Point mutations in a nanobody designed against a Planctomycetota acyl carrier protein

The starting design was a 126-residue nanobody (VHH) modelled with all three complementarity-determining regions (CDRs) against a largely helical face of the acyl carrier protein. The structures and binding changes described here were computed for each variant, not measured. Residues are numbered sequentially along each chain, without an antibody numbering scheme.

Target sequence: MLADVNIEKEVTSIVAEVTELEESEIWEKRDADFFKDLEIDSLLALEILALIEKKFKIQIPEEKLVDITSLNATIEMTKSTIEGK

Starting nanobody sequence: QVQLVESGGGLVQAGDSLRLSCAASGRTDDILLMAWFRQAPGKEREFVAAIIRSFGVTYYADSVRGRFTISKDNAKNTVNLRMNSLKSEDTAIYYCAATERLRSGDYFEPERFKYWGQGTQVTVSS

The predicted pose of the binder on its target:
Amino acid sequence: MLADVNIEKEVTSIVAEVTELEESEIWEKRDADFFKDLEIDSLLALEILALIEKKFKIQIPEEKLVDITSLNATIEMTKSTIEGK
Amino acid sequence: QVQLVESGGGLVQAGDSLRLSCAASGRTDDILLMAWFRQAPGKEREFVAAIIRSFGVTYYADSVRGRFTISKDNAKNTVNLRMNSLKSEDTAIYYCAATERLRSGDYFEPERFKYWGQGTQVTVSS
Repeated sequence: MLADVNIEKEVTSIVAEVTELEESEIWEKRDADFFKDLEIDSLLALEILALIEKKFKIQIPEEKLVDITSLNATIEMTKSTIEGK
Repeated sequence: QVQLVESGGGLVQAGDSLRLSCAASGRTDDILLMAWFRQAPGKEREFVAAIIRSFGVTYYADSVRGRFTISKDNAKNTVNLRMNSLKSEDTAIYYCAATERLRSGDYFEPERFKYWGQGTQVTVSS
């Protein structure tokens, strides 16, 4: 769906912005572990979530913080939250 | 753009509790992190506690962990610091601070925070 592609592009852009890495590198590493492989600690992960909340005008429950393990996991969590789940 | 105003400081005795409040106004939607810092006479400003605005996740300096509690009320754009079991060493000017972005490295250094309040004095007599 076009909405799904937009979510992927926007979340990838947010992660690239927070990590100060190129979007293409973030996308290439979309299955890489945020903490172990990209050195994204819990604070940067929370910044990513806050920017996602702002961009998509959603509220992400705190219990979903454990789901921020990779770009792809973050994209799927975002899609689920937008759908009102 | 963002204004921060602290309140609740005062003179208390060791062992007492005190509650500080920080009200944020202006363009507050972009604030990611709010924090309390303090500065004792002749010392550098030091980190006390921080809270993530959206998620309520908190961080504390080792010197205050277990005694101080940071909390937020996003509807009122306020952050509070409840200080229990106060010691003379807690005597300082307490500053509210806020920032919109993090960068990797030393997240709780004063240089990372864009907005600052004017401070409120806390004095703990022994």

In CDR1, Asp30 formed a salt bridge with target Lys54, and Leu32 rested against target Glu47. In CDR2, Ser54 hydrogen-bonded to target Glu53, Phe55 covered a mostly hydrophobic patch around target Leu49, and Val57 and Tyr59 met target Leu46 and Leu43, respectively. In CDR3, Arg101 paired with target Glu17 and Glu47, Tyr107 hydrogen-bonded to target Asp41, and Leu102, Tyr107 and Phe108 gathered around target Leu43. Every mutation was made in the nanobody, on the best design so far, called the template.

Leu32Tyr+Leu102Gly scored far below the starting design. The variant could not be placed reliably on the target, leaving its contacts unknown. Glycine removed the side chain that had met target Leu43, while tyrosine added bulk and a hydroxyl beside target Glu47; either could have been responsible.

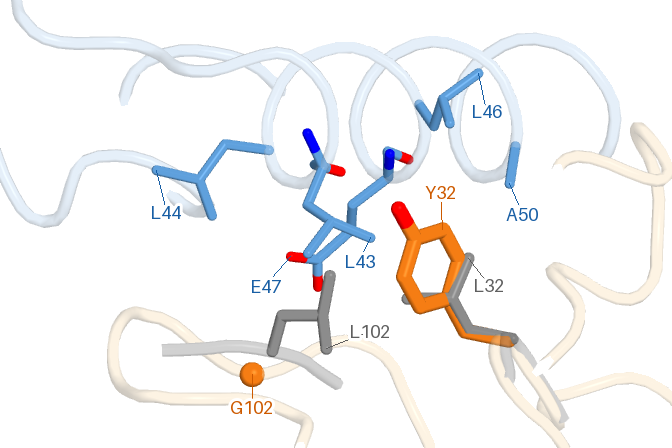
Leu32Tyr+Leu102Gly overlaid on the template's pose near target Leu43 and Glu47, with old side chains gray, new ones orange and target residues blue. These views use one predicted model apiece and draw its polar contacts as dashes; the discussion ignores those that don't recur across predictions.

Phe55Glu+Tyr59Gln gave a large predicted loss, with no dependable binding geometry. Phe55 had contacted target Leu46, Leu49, Ala50, Glu53 and Leu65, and Tyr59 had covered target Leu43. Polar replacements probably suited these leucines poorly, and Glu55 would also have brought negative charge near target Glu53.

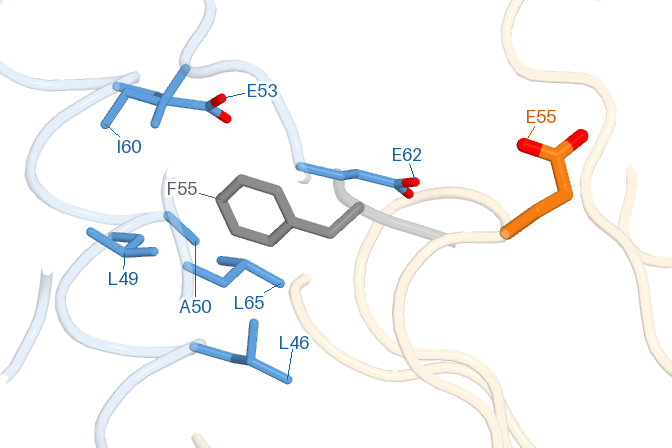
Phe55Glu overlaid on the template's pose among target Leu46, Leu49, Glu53 and Leu65.

Arg103Tyr+Phe108Ser underperformed in silico, and its position on the target was uncertain. Arg103 had only grazed target Glu20, whereas Phe108 had lain against target Leu43. Losing that hydrophobic contact to a small polar serine was a plausible cause, though the mutations were not separated.

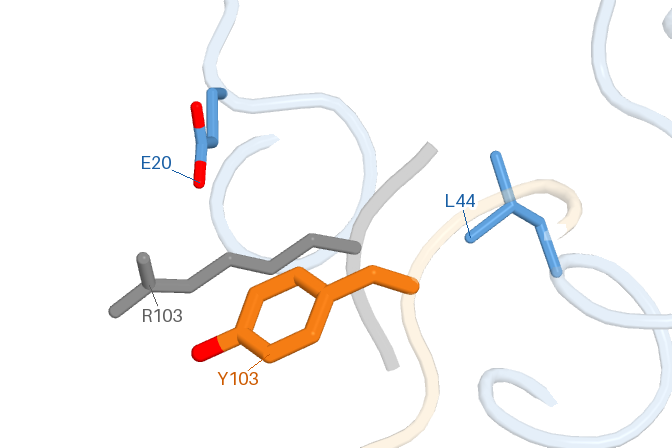
Arg103Tyr near target Glu20 and Leu44.

Phe55Trp+Ser104Ile outperformed the starting design in silico and became the template. Trp55 kept the phenylalanine's contacts, reached target Glu62 and hydrogen-bonded to the backbone of target Ile60, a bond that phenylalanine's side chain cannot form. Ile104 lay against target Thr19 and Leu44, where serine had made no lasting contact, and nanobody Arg101 newly touched target Leu51. Both mutations extended the interface, so either may have contributed.

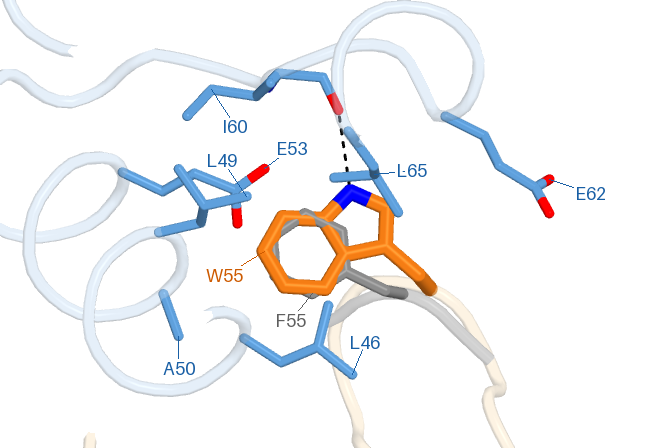
Phe55Trp among target Leu46, Leu49, Ile60, Glu62 and Leu65.

Asp30Thr+Tyr59Phe was predicted to weaken binding greatly relative to the new template, and no trustworthy pose emerged. Neutral threonine could not reproduce the salt bridge to target Lys54. Phenylalanine kept the ring that had met target Leu43, making the lost charge the simpler explanation, although the missing hydroxyl may also have mattered.

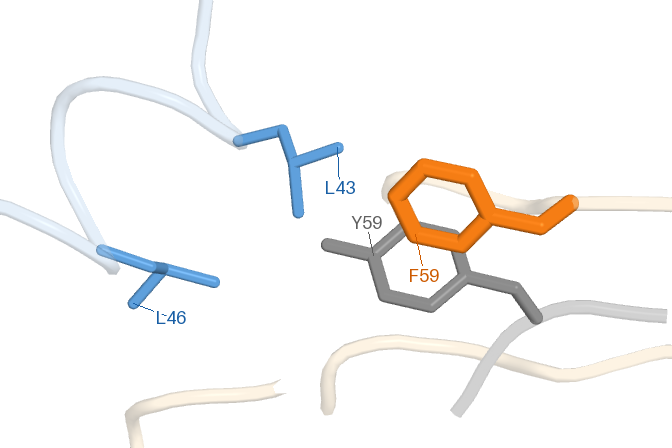
Tyr59Phe beside target Leu43 and Leu46.

A large predicted loss followed Leu32Ile+Ser54Leu, whose placement remained unresolved. Leucine could not supply the hydrogen bond from Ser54 to target Glu53, and isoleucine changed the branching of the side chain next to target Glu47. Either the lost bond or a poorer fit might account for the result.

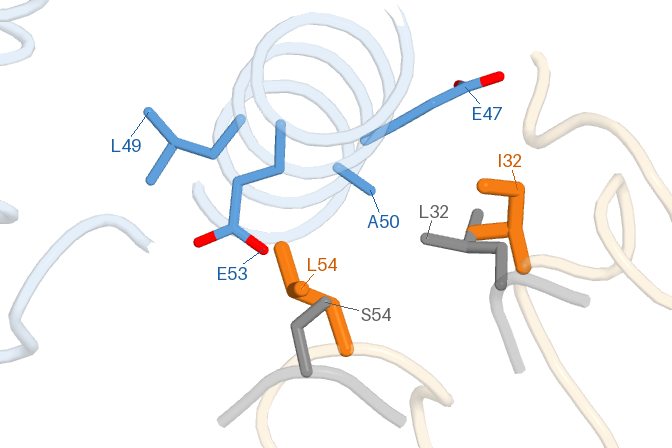
Leu32Ile+Ser54Leu near target Glu47, Ala50 and Glu53.

Ser54Gln+Tyr59Met also scored far below the template, without a reliable pose. Glutamine can donate hydrogen bonds but may have been too long to reach target Glu53 as serine had. Methionine, meanwhile, replaced the flat ring at target Leu43 with a flexible chain.

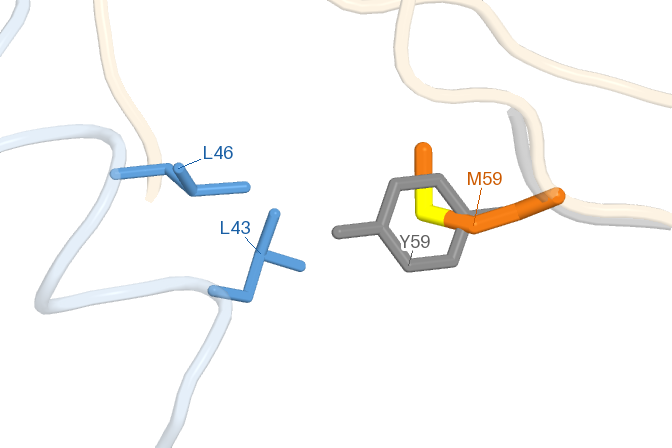
Tyr59Met overlaid on the template's pose beside target Leu43 and Leu46.

Leu32His+Ile104Phe underperformed severely in silico and yielded no credible arrangement of the complex. Histidine put a more polar group where leucine had met target Glu47, and phenylalanine may have crowded the space Ile104 had occupied against target Thr19 and Leu44.

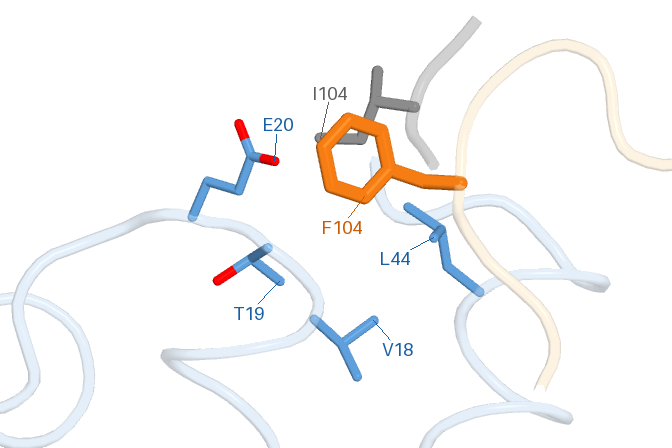
Ile104Phe near target Val18, Thr19, Glu20 and Leu44.

Tyr107Met alone produced a large predicted loss, and the model could not settle on a pose. Tyrosine had hydrogen-bonded to target Asp41 while lying against target Leu43 and Leu44. Methionine preserved hydrophobicity but offered neither a ring nor a donor for the aspartate, suggesting that nonpolar bulk was insufficient here.

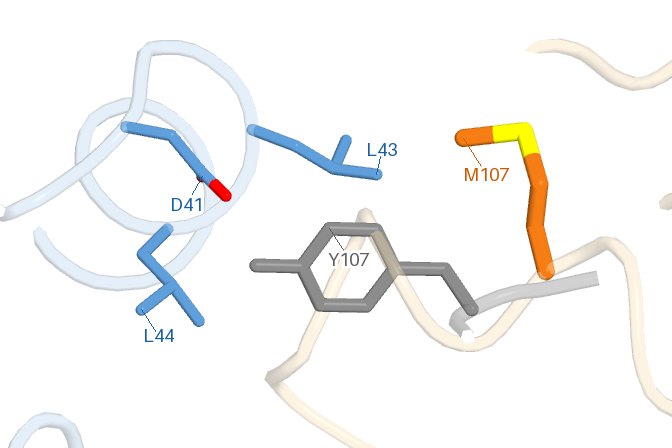
Tyr107Met overlaid on the template's pose near target Asp41, Leu43 and Leu44.

Tyr107Arg scored far below the template as well. Arginine could in principle have replaced the hydrogen bond to target Asp41 with a salt bridge, but no reliable complex was obtained. Complementary charge was evidently not enough in this template.

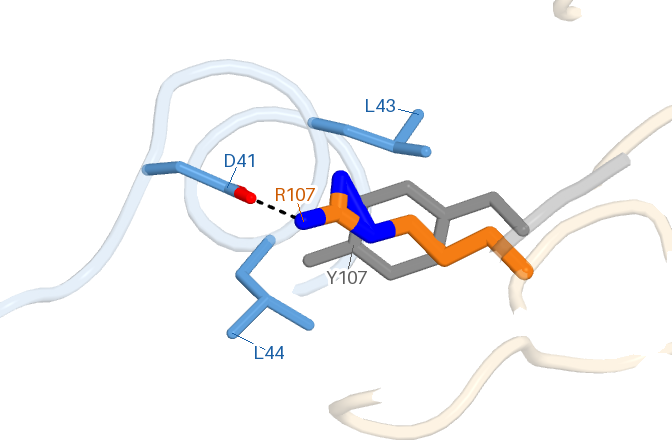
Tyr107Arg near target Asp41, Leu43 and Leu44.

Arg103Gly+Tyr107Arg gave a predicted gain and was carried forward as the template. Arg107 formed a salt bridge with target Asp41 and retained the contact with target Leu43, though not Leu44. Gly103 made a backbone hydrogen bond to target Glu47, whereas Arg103 had had no persistent partner. Since Tyr107Arg alone had scored poorly, Arg103Gly made the difference between the two designs, perhaps by freeing the loop's backbone or removing a nearby positive charge. Glycine was not tested with Tyr107 retained.

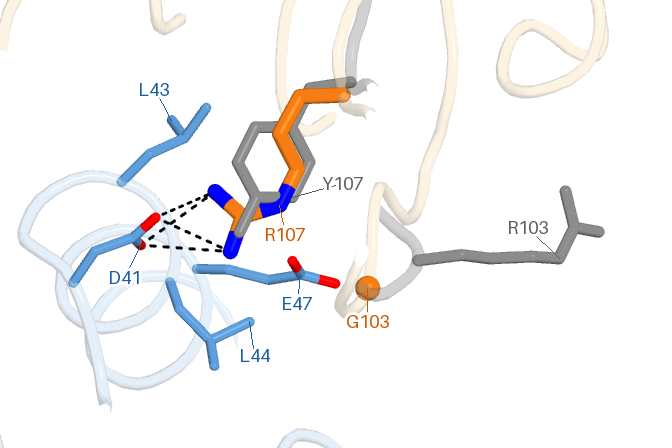
Arg103Gly+Tyr107Arg with target Asp41, Leu43, Leu44 and Glu47.

Arg101Ile was predicted to weaken binding sharply against this template. Isoleucine still touched target Glu47 and Leu51, but arginine's salt bridges to target Glu17 and Glu47 were gone. This single mutation suggested that the position needed a long, positively charged side chain to engage both carboxylates.

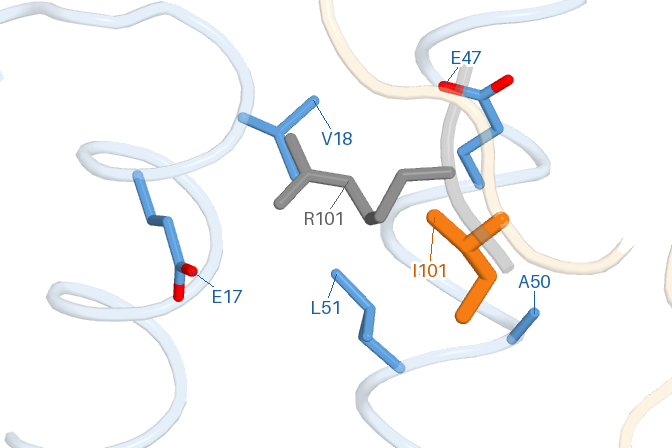
Arg101Ile near target Glu17, Glu47 and Leu51.

Trp55Leu+Arg101Tyr incurred a large predicted loss and could not be positioned with confidence. Leucine was too small to match tryptophan's coverage and could not hydrogen-bond to the backbone of target Ile60. Tyrosine lacked the charge that had engaged target Glu17 and Glu47, so both changes may have been costly.

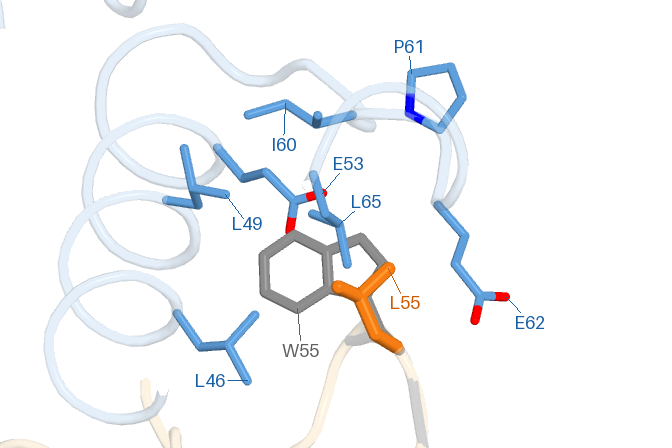
Trp55Leu overlaid on the template's pose among target Leu46, Leu49, Ile60 and Leu65.

Trp55Val+Arg107Lys underperformed by a wide margin in silico, again with an uncertain pose. Valine would have left much of the patch around target Leu49 and Leu65 uncovered. Lysine kept a positive charge for target Asp41, and its own effect could not be distinguished from that of losing tryptophan.

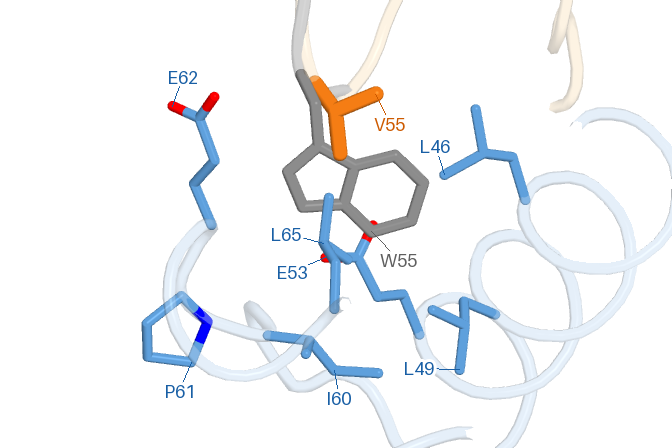
Trp55Val overlaid on the template's pose among target Leu46, Leu49, Ile60 and Leu65.

Ser54Glu+Gly103Met scored far below the template, and its contacts could not be established. Glutamate replaced a hydrogen-bond donor with a charge likely to repel target Glu53. Methionine may also have restricted the backbone conformation through which Gly103 had bonded to target Glu47.

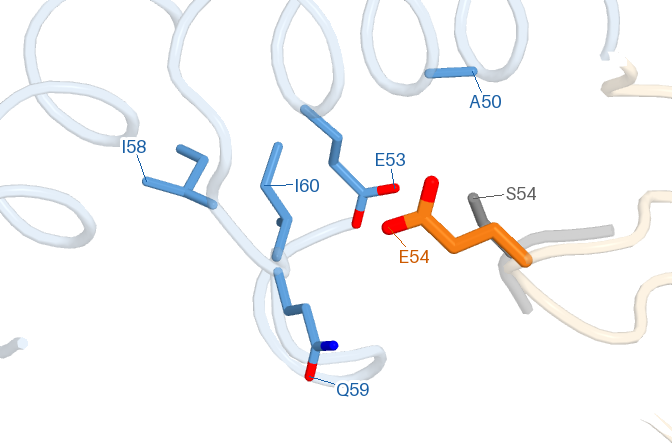
Ser54Glu overlaid on the template's pose near target Ala50, Glu53 and Ile60.

For Arg101Tyr+Leu102Gly, the predicted loss was large. Tyr101 lay against target Ala50 and Leu51 without either salt bridge. Gly102 only brushed target Glu47, having lost both leucine's contact with target Leu43 and the backbone hydrogen bond. As with Ile101, nonpolar contact apparently failed to replace charge pairing, although here the glycine may have shared the cost.

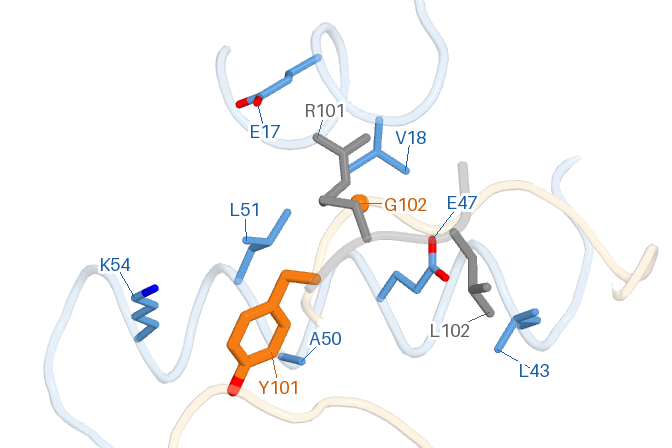
Arg101Tyr+Leu102Gly near target Glu17, Leu43, Glu47, Ala50 and Leu51.

Leu102Tyr+Ile104Ala scored below the template. Tyr102 preserved the contact with target Leu43 and the backbone hydrogen bond to target Glu47. Ala104, however, only skimmed target Val18 and Leu44, where isoleucine had rested against target Thr19, Glu20 and Leu44. The contacts pointed toward the smaller side chain at 104, without excluding a cost from tyrosine.

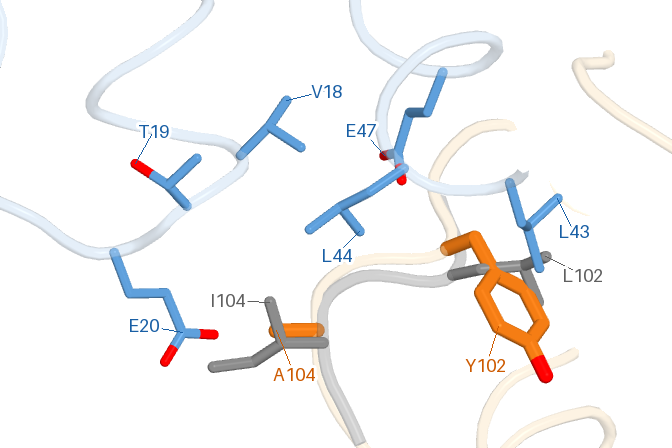
Leu102Tyr+Ile104Ala near target Thr19, Glu20, Leu43, Leu44 and Glu47.

Leu32Phe was predicted to strengthen binding and became the template. Leucine had met only target Glu47, whereas phenylalanine also reached target Leu43, Leu46 and Ala50, and nanobody Ile52 gained contact with target Leu46. A larger, wholly nonpolar ring appeared to fill the space along this helix better. Tyrosine and histidine had accompanied losses here, but each was more polar and had been paired with another mutation.

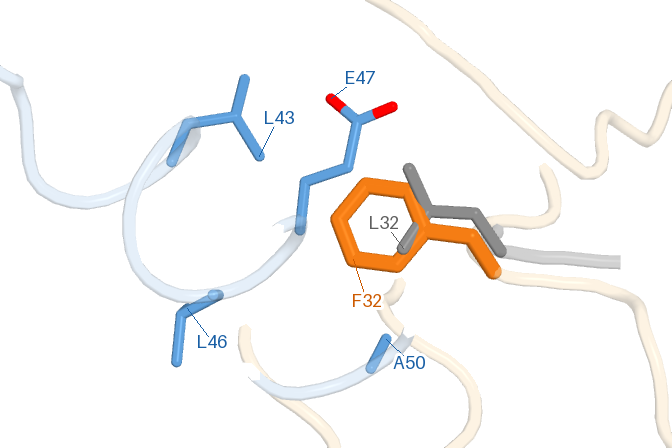
Leu32Phe against target Leu43, Leu46, Glu47 and Ala50.

The best design overall thus carried Leu32Phe+Phe55Trp+Arg103Gly+Ser104Ile+Tyr107Arg. It scored far above the starting design, with moderate confidence in the predicted interface.

Final nanobody sequence: QVQLVESGGGLVQAGDSLRLSCAASGRTDDIFLMAWFRQAPGKEREFVAAIIRSWGVTYYADSVRGRFTISKDNAKNTVNLRMNSLKSEDTAIYYCAATERLGIGDRFEPERFKYWGQGTQVTVSS

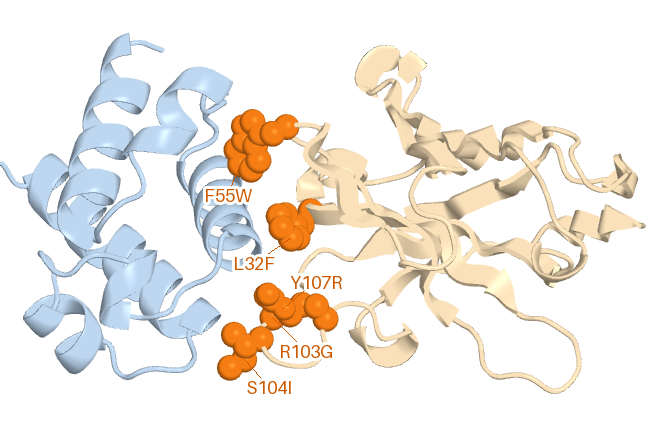
The whole final complex, with the target pale blue, the nanobody pale orange and side chains differing from the start shown as orange spheres.

Taken together, the predictions favored broad hydrophobic coverage of the target helix bearing Leu43, Leu46, Leu49 and Ala50. On the nanobody, this meant phenylalanine at 32, tryptophan at 55 with its bond to the target Ile60 backbone, and isoleucine at 104 against target Leu44, with Tyr59, Leu102 and Phe108 retained around target Leu43. Around that core, they favored matched polar partners: Arg101 for target Glu17 and Glu47, Asp30 for target Lys54, a small donor at 54 for target Glu53, and Arg107 for target Asp41, provided glycine occupied 103.

The clearest changes to avoid were removing the charge at 101 and replacing Tyr107 with methionine or arginine while Arg103 remained. On weaker evidence from paired mutations, the predictions also disfavored shrinking the side chains at 55, 102, 104 or 108, enlarging Ser54, neutralizing Asp30, and placing acidic residues near target Glu53.